Tuning a minibinder against a fungal CENP-V/GFA domain

The target is a CENP-V/GFA domain-containing protein from a sordariomycete fungus, and the binder is a 70-residue helical miniprotein.

Target sequence: MVATDPKTPGPFIPLASLAQDGWSNDDEATATCLCGTVQFAFSTQEKHILNRFVCHCADCRKLSSSMFCSAFSVPEEAVRFLRGKENVKVFQHHQTTASGKAMSNYFCATCGNLMYRTSAMQEGFYIIRLGVVDDFRLAETKLRPNMEVYIGTKVDWVPQLENMAQIGDVMALAKE

Starting binder: FSDEQLEEYRLKMFFQILAQLAKDAGGDIDKFEKQVELLYRGLGPLNRPISLEAVKEAVEAALEKAAKNQ

Computed backbone of the complex, before any changes:
């Protein structure tokens, strides 16, 4: 049963703009862009979730048009596109990354929704934006962040988030 | 990724995070241990290659040794 009220048990998938056809189960969940054109499923099994974090770095602030982002990483082979993969646009940059290595940003070409990133420092993983996950319940459960990273550029009116480790520099999250 | 490759990746990431937390703490053991505890709250059994108690013991021993040598 798909809940439309946050107080009802089970997956909570509110209508966001043009799409409400997302789903989740014990092993997988969907992410859908704002306009509904791009949708993919990803594994929510613990063994596939490498990390779960809030990022305060300058690039994430620009990309999100917000004071931080939240994301989690899964292996690329644990992600399967359900529709609209051909509608994904890529923007790659390296000049402002902490590592100097490339980051690639994947957007829906229709609505501009940034859905995931890949990093030369974390090859083989999709870094999925938590906000595009259709089942909102997952953000507080399986996908709940447990750390904040790049806290040196966090704005002072955002307090330290409860139950999250505070990490200044995260080049340590990249493959060595 | 095989299950073995994922485990190797998790292990590398885990120790890199611990090293960064230690660097951020700058020798303040209470700050370090608090951050490690917060990190462990979000880890399931598969992602805890070293017990929290073992990490705390290692850091406390290192600080005791440093204080003795000063």
């Amino acid at each position: 049963m798909v809940a439309t009220d946050p107080k009802t048990p089970g997956p909570f998938i509110p209508l966001a703009s043009l799409a409400q056809d997302g789903w989740s189960n014990d092993d997988e969940a969907t992410a859908t862009c704002l306009c509904g054109t791009v949708q993919f499923a990803f594994s929510t099994q613990e063994k596939h979730i490498l990390n779960r974090f809030v990022c305060h770095c300058a690039d994430c602030r620009k990309l999100s048009s917000s004071m931080f982002c939240s994301a989690f990483s899964v292996p690329e082979e644990a992600v399967r596109f359900l529709r609209g993969k051909e509608n994904v646009k890529v923007f790659q940059h390296h000049q402002t990354t902490a590592s100097g290595k490339a980051m690639s940003n994947y957007f829906c070409a229709t609505c501009g929704n940034l859905m995931y990133r890949t990093s030369a420092m974390q090859e083989g993983f999709y870094i999925i934006r938590l906000g595009v996950v259709d089942d909102f319940r997952l953000a507080e459960t399986k996908l709940r962040p447990n750390m904040e990273v790049y806290i040196g550029t966090k704005v002072d009116w955002v307090p330290q988030l409860e139950n999250m480790a505070q990490i200044g520099d995260v080049m340590a999250l990249a493959k060595e | 990724f095989s299950d073995e490759q994922l485990e190797e990746y998790r292990l590398k990431m885990f120790f890199q995070i611990l090293a960064q937390l230690a660097k951020d703490a700058g020798g303040d053991i209470d700050k370090f241990e608090k951050q490690v505890e917060l990190l462990y709250r979000g880890l399931g059994p598969l992602n805890r290659p070293i017990s929290l108690e073992a990490v705390k013991e290692a850091v406390e021993a290192a600080l005791e040794k440093a204080a003795k040598n000063q």

The site combines greasy side chains, including the target's Leu50, Phe125, Met147 and Ile167, with polar residues such as its Glu46, Lys47, Glu77 and Asn163. The binder meets it with its N-terminus, its first two helices and the loop that follows them.

All structures and binding effects here are computed, and none has been checked by experiment. Each trial makes one or more swaps in the binder and is compared with the working design, the best version up to that point.

Trial 1: what happens with Asp24→Ala and Arg41→His?

Prediction: The pair is expected to hurt binding. The binder's Asp24, in helix 1, hydrogen bonds to the backbone of the target's Gly168, and its Arg41, in helix 2, bonds to the target's Asn163. Alanine has no polar side chain and histidine has less reach, but the variant cannot be placed reliably, so the cause is uncertain. Both swaps are dropped.

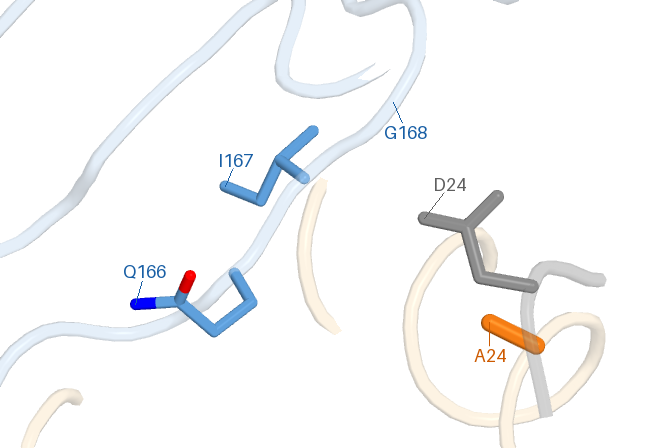
Asp24→Ala beside the target's Gln166, Ile167 and Gly168, with the old side chain gray, the new one orange and target residues blue. Dashes in these pictures mark polar contacts in a single prediction; the text counts only contacts that most of the models share.

Trial 2: what does Phe1→Arg do at the N-terminus?

Prediction: It is predicted to improve binding. Phenylalanine lies against the target's Pro75, Glu77, Gly124 and Phe125. Arginine gives up Pro75 but holds the rest, along with a backbone hydrogen bond to Glu77. It adds a salt bridge to that glutamate and a hydrogen bond to the Gly124 backbone. A long stem with a positive tip seems to suit this partly greasy, partly acidic spot. Arg1 joins the working design.

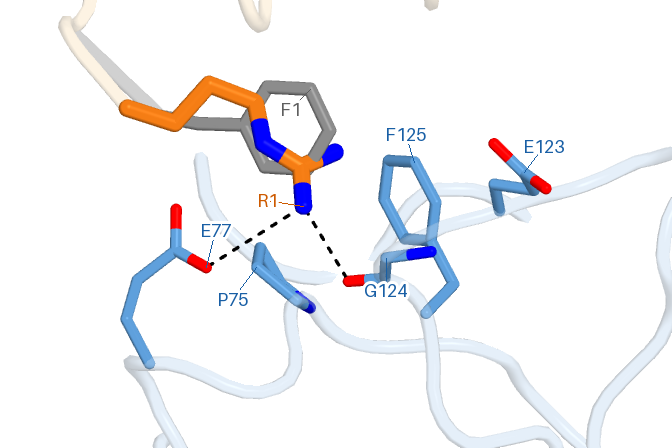
Phe1→Arg with the target's Pro75, Glu77, Gly124 and Phe125.

Trial 3: how does Gln35→Ser fare in helix 2?

Prediction: Predicted affinity is lower. Glutamine rests against the target's Gln166 and hydrogen bonds to its backbone, whereas the shorter serine only grazes the target's Ala165. The binder's Leu21 also loses touch with the target's Ile167. Those losses probably explain the result in this setting, and Gln35 stays.

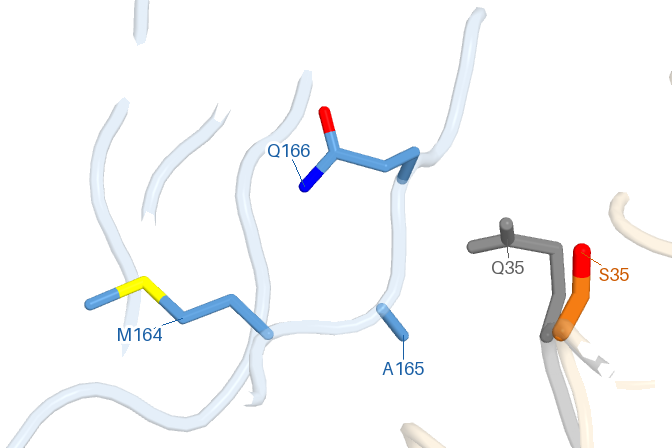
Gln35→Ser beside the target's Met164, Ala165 and Gln166.

Trial 4: what about Arg41→Thr?

Prediction: Binding is expected to be about the same. Threonine merely brushes the target's Asn163, to which arginine hydrogen bonds. That bond may be worth little, as is common when water competes for both partners. The working design keeps Arg41.

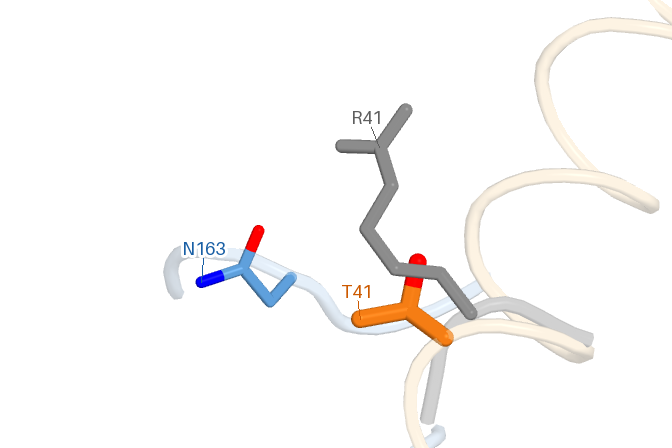
Arg41→Thr next to the target's Asn163.

Trial 5: how do Met13→Leu, Leu21→Glu and Leu39→Arg act together?

Prediction: They bring a large predicted loss. In the working design, Met13 touches the target's Leu50, Ala172 and Leu173, Leu21 meets its Ile167, and Leu39 lightly contacts its Asn146, Met147 and Ala165. Putting charges on this largely nonpolar surface could be costly, but the model finds no dependable arrangement and no single swap can be blamed. None is kept.

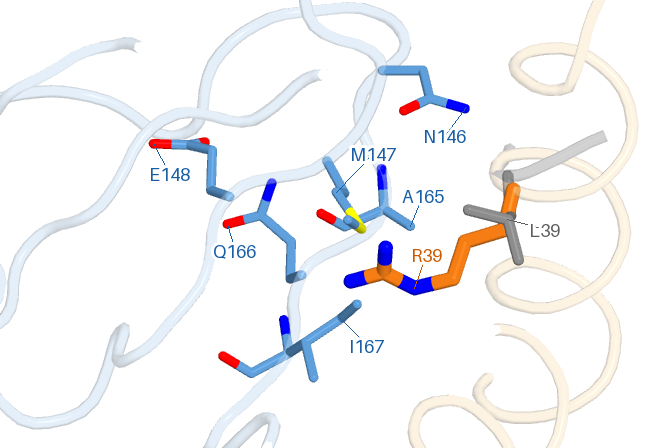
Leu39→Arg, with the variant laid onto the earlier design's pose near the target's Asn146, Met147 and Ala165.

Trial 6: what comes of Arg1→Tyr, Leu6→Ala and Arg41→Glu?

Prediction: This variant is predicted to bind far more weakly. Tyrosine cannot supply Arg1's salt bridge to the target's Glu77. Alanine offers less surface than Leu6, which covers the target's Pro75 and Phe125, and glutamate reverses the charge facing its Asn163. These are only candidate causes, since the variant's position on the target is unresolved. All three are discarded.

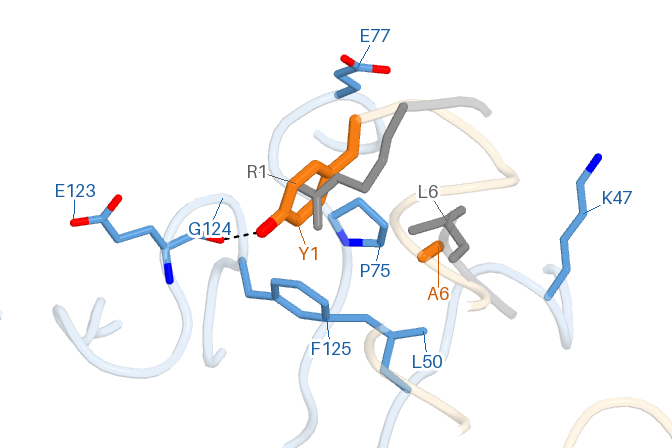
Arg1→Tyr and Leu6→Ala near the target's Pro75, Glu77 and Phe125.

Trial 7: what is the effect of Arg10→Lys with Leu38→Ile?

Prediction: The combination is expected to help. In helix 1, Arg10 hydrogen bonds to the backbone of the target's Lys47. Lysine bonds instead to the backbone of its Glu46 and Ile49, still lying along its Leu50. In helix 2, Ile38 retains leucine's contacts with the target's Asn163 and Met164 but not Ala165. Elsewhere, the binder's Ile17 reaches the target's Ile167, while its Gly42 loses a backbone bond to the target's Arg52. Lysine's compact tip may suit the backbone oxygens, though the credit cannot be divided. Both swaps carry forward.

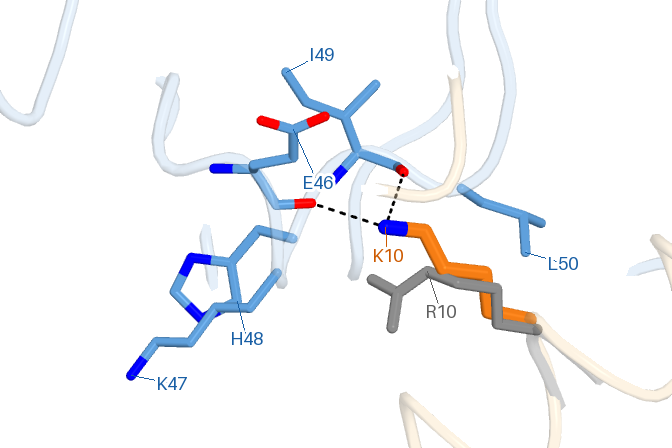
Arg10→Lys beside the target's Glu46, Ile49 and Leu50.

Trial 8: what follows from Ile29→Glu and Gln35→Ser?

Prediction: Predicted affinity falls sharply. Serine touches the target's Ala165 but forfeits glutamine's hold on its Gln166, and the binder's Pro45 slips off the target's Glu46. Position 29 makes no lasting target contact with either side chain, so any effect there is probably indirect, perhaps through the binder's own fold. Neither swap is adopted.

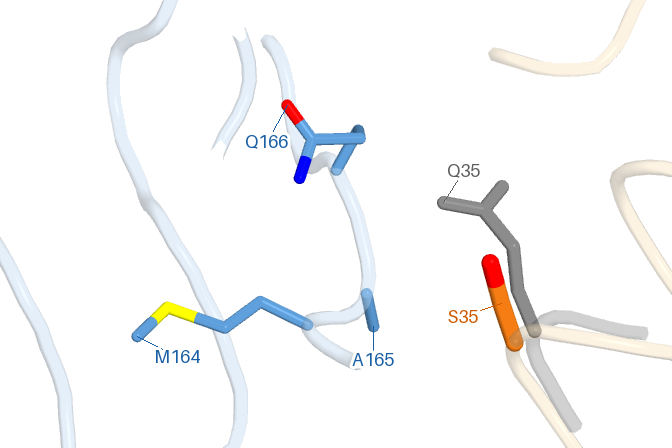
Gln35→Ser alongside the target's Ala165 and Gln166.

Trial 9: how does the binder respond to Lys10→Gly and Leu39→Val?

Prediction: The swaps are predicted to impair binding. Glycine loses lysine's bonds to the backbone of the target's Glu46 and Ile49, and can also destabilize a helix. Valine only skims the target's Asn146 and Ala165, where leucine nestles against these and Met147. Some contacts appear elsewhere, including the bond from the binder's Gly42 to the target's Arg52, but apparently do not compensate. Lys10 and Leu39 remain.

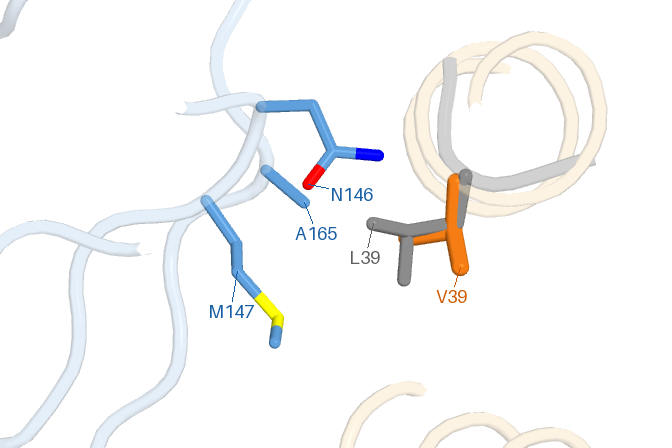
Leu39→Val with the target's Asn146, Met147 and Ala165.

Trial 10: what do Leu18→Met and Leu21→Ala do in helix 1?

Prediction: The result is a predicted loss. Leu21 sits against the target's Ala165 and Ile167, while alanine hardly reaches Ile167. Neither residue at position 18 engages the target consistently. Reduced nonpolar contact or altered packing within the binder could be responsible, and both leucines stay.

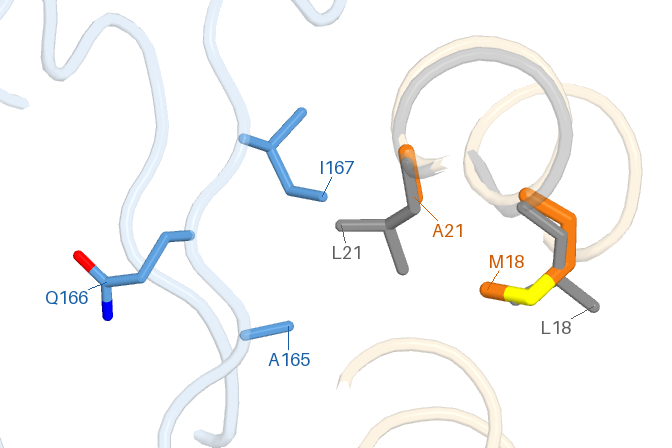
Leu21→Ala and Leu18→Met, with the target's Ala165, Gln166 and Ile167.

Trial 11: what happens with Phe14→Gly, Ala19→Val and Gln35→Ser?

Prediction: The set is expected to hurt badly. Serine again loses the target's Gln166. The binder's Lys10 trades its bond to the target's Ile49 for one to Lys47, and its Ile17 leaves the target's Ile167. Positions 14 and 19 have no regular target contact, but glycine and valine both favor helices less than the residues they replace, so helix 1 may be unsettled. The working design is unchanged.

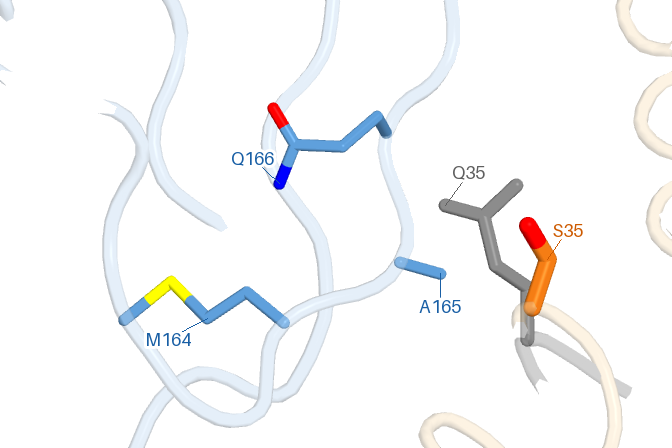
Gln35→Ser near the target's Met164, Ala165 and Gln166.

Trial 12: how do Ile17→Leu and Leu39→Arg fare?

Prediction: The pair is predicted to bind much more weakly. Ile17 and Leu39 both contact the target's Met147, with Ile17 also touching its Ile167. As in trial 5, a variant carrying Arg39 has no trustworthy placement. That suggests a long, charged side chain fits poorly here, although it is never tested alone. Both swaps are set aside.

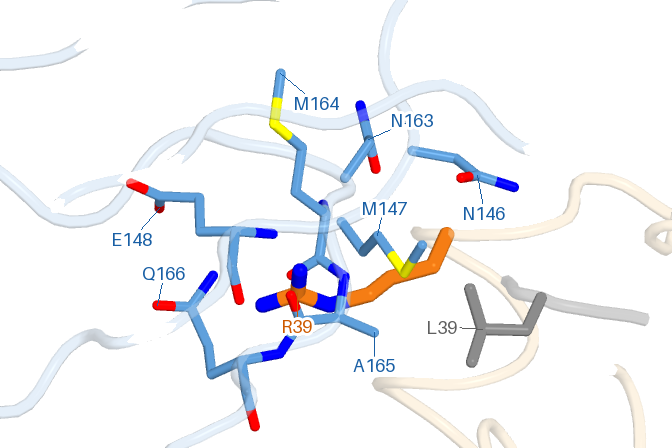
Leu39→Arg, overlaid on the earlier design's pose by the target's Asn146, Met147 and Ala165.

Trial 13: what comes of combining Leu21→Ala, Gln35→Ser and Pro45→Lys?

Prediction: Together they give a predicted gain. Yet each new side chain makes only glancing contact: Ala21 with the target's Ile167, Ser35 with its Ala165 and Gln166, and Lys45 with its Glu46. The binder's Gln20 picks up the target's Asp169, and its Ile38 takes over the target's Asn146 from Leu39.

The contacts do not readily explain this, especially as Ala21 and Ser35 each appear in earlier predicted losses. Lysine might bring a useful charge near the glutamate or relax the binder's loop, or the two smaller residues might fit better together. All three enter the working design.

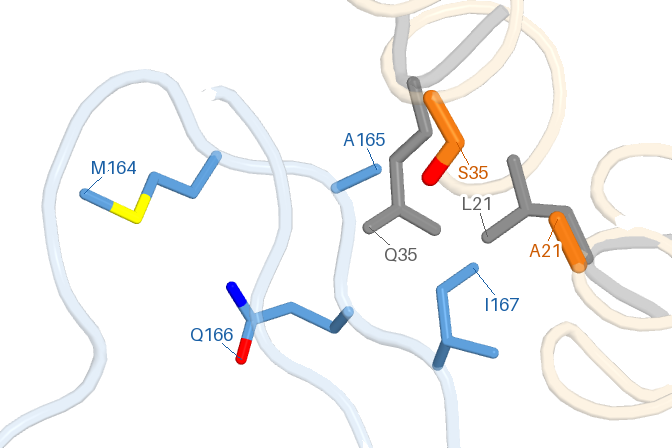
Gln35→Ser and Leu21→Ala beside the target's Ala165, Gln166 and Ile167.

Trial 14: what is the effect of Gln16→Lys and Arg48→Lys?

Prediction: The variant is predicted to bind more tightly. In helix 1, Gln16 touches the target's Ala172. Lysine extends that contact to its Leu173 and hydrogen bonds to the backbone of its Lys175. The binder's Ile17 also shifts from the target's Met147 to Val170. Position 48, in the loop, has no stable target contact, which makes Lys16 the likelier contributor without proving it. Both are kept.

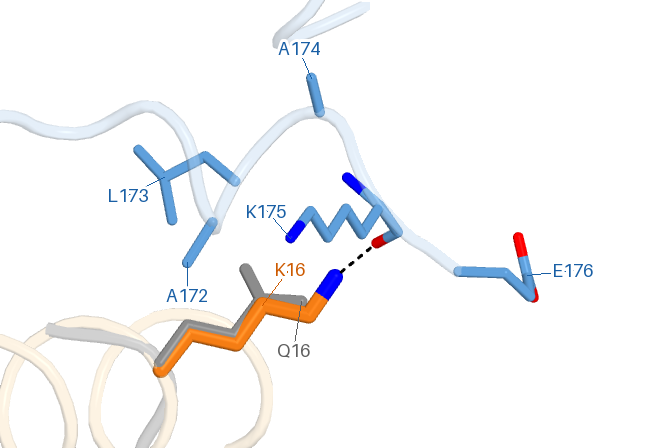
Gln16→Lys with the target's Ala172, Leu173 and Lys175.

Trial 15: what do Tyr9→His, Lys10→Ile and Ile17→Ala do together?

Prediction: They are predicted to impair binding severely. Tyr9 covers the target's Leu50 and Phe125, Lys10 bonds to the target backbone, and Ile17 sits among the target's Ile167, Val170 and Leu173. The swaps remove nonpolar bulk and a hydrogen bond donor, a plausible cause, though the modeled complex is too uncertain to show it. None carries forward.

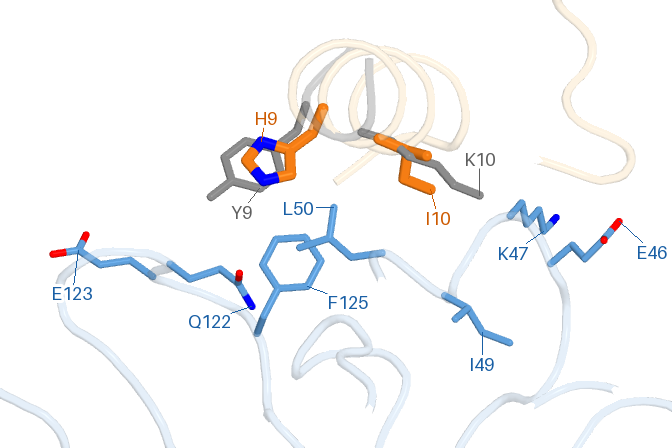
Lys10→Ile and Tyr9→His near the target's Glu46, Ile49, Leu50 and Phe125.

Trial 16: what about Ala21→Val with Leu39→Phe?

Prediction: Predicted affinity is much lower. Valine makes fuller contact with the target's Ile167, and phenylalanine adds its Asn146 and Ile167 to the Met147 and Ala165 that leucine touches. However, the binder's Ile17 and Gln20 both lose the target's Ile167, and Ile17 trades its Val170 for Met147. The added bulk may crowd helix 1 out of position. Ala21 and Leu39 stay.

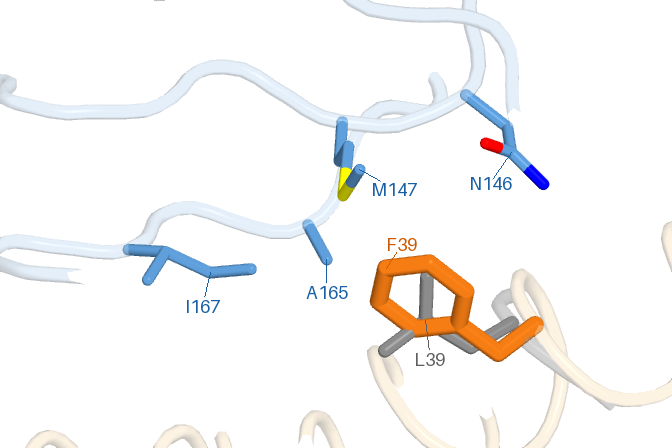
Leu39→Phe among the target's Asn146, Met147, Ala165 and Ile167.

Trial 17: how does Lys10→Leu fare?

Prediction: It is expected to hurt. Leucine still lies against the target's Leu50 but cannot hydrogen bond to the backbone of its Glu46 and Ile49. The binder's Arg1 also loses its packing against the target's Glu77. This lone swap suggests that position 10 needs a polar tip as well as a greasy stem. Lys10 is retained.

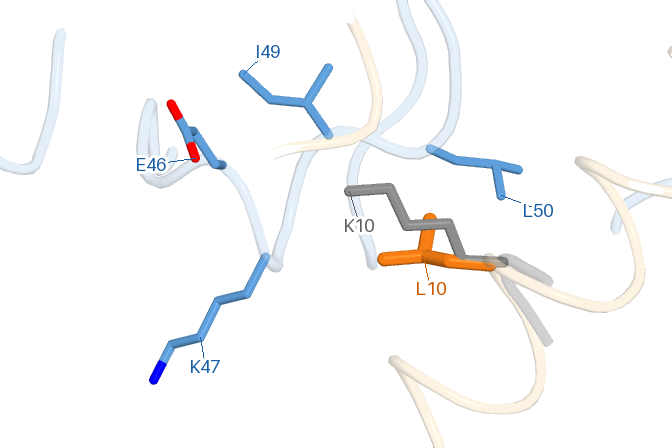
Lys10→Leu beside the target's Glu46, Ile49 and Leu50.

Trial 18: what happens with Asn47→Met and Ala66→Ile?

Prediction: The outcome is a predicted loss. Neither position, one in the binder's loop and the other in helix 3, contacts the target persistently before or after, so the contacts offer no explanation. Both swaps are dropped.

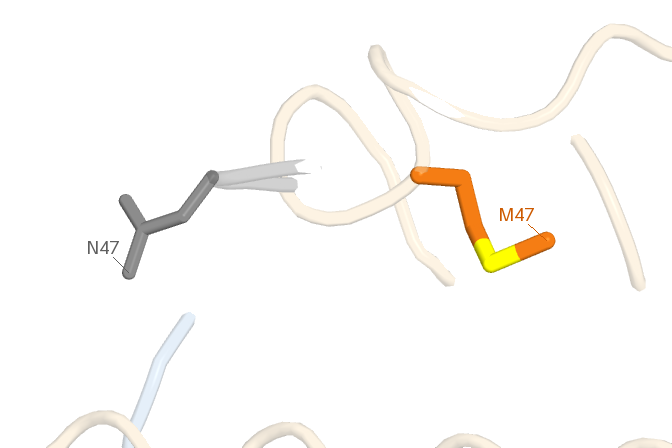
Asn47→Met, with the old binder laid onto the new pose and no target residue close enough to draw.

The best design overall is the one from trial 14. It carries Phe1→Arg, Arg10→Lys, Gln16→Lys, Leu21→Ala, Gln35→Ser, Leu38→Ile, Pro45→Lys and Arg48→Lys. It is predicted to bind far more tightly than the start, and its interface is modeled with confidence.

Final binder: RSDEQLEEYKLKMFFKILAQAAKDAGGDIDKFEKSVEILYRGLGKLNKPISLEAVKEAVEAALEKAAKNQ

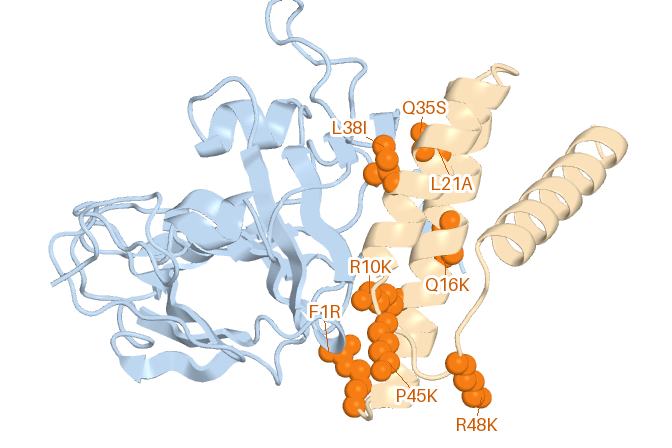
The whole final complex, with the target pale blue, the binder pale orange and the side chains that differ from the start as orange spheres.

The predictions favor a nonpolar center flanked by long, positively charged side chains. On the binder, Arg1 pairs with the target's Glu77, Lys10 bonds to the backbone of its Glu46 and Ile49, and Lys16 reaches the backbone of its Lys175. Single swaps support the first two, while the case for Lys16 rests on a paired change. The binder's Asp3 adds a salt bridge to the target's Lys47, and its Asp24 bonds to the target's Gly168 backbone.

In the center, the models favor keeping the binder's Leu6, Tyr9, Met13 and Ile17 over the target's Pro75, Leu50, Phe125, Ile167, Val170 and Leu173. Helix 2 contributes medium-sized aliphatic residues, with Ile38 by the target's Met164 and Leu39 on its Met147 and Ala165. Small residues at binder positions 21 and 35 are favored only as a set with Lys45, and position 41 tolerates threonine.

The predictions argue against stripping the polar tip from position 10 or placing glycine in helix 1. They also discourage arginine, valine or phenylalanine at position 39, though each comes with other swaps. Even positions away from the target call for care, since changing them can lower predicted affinity.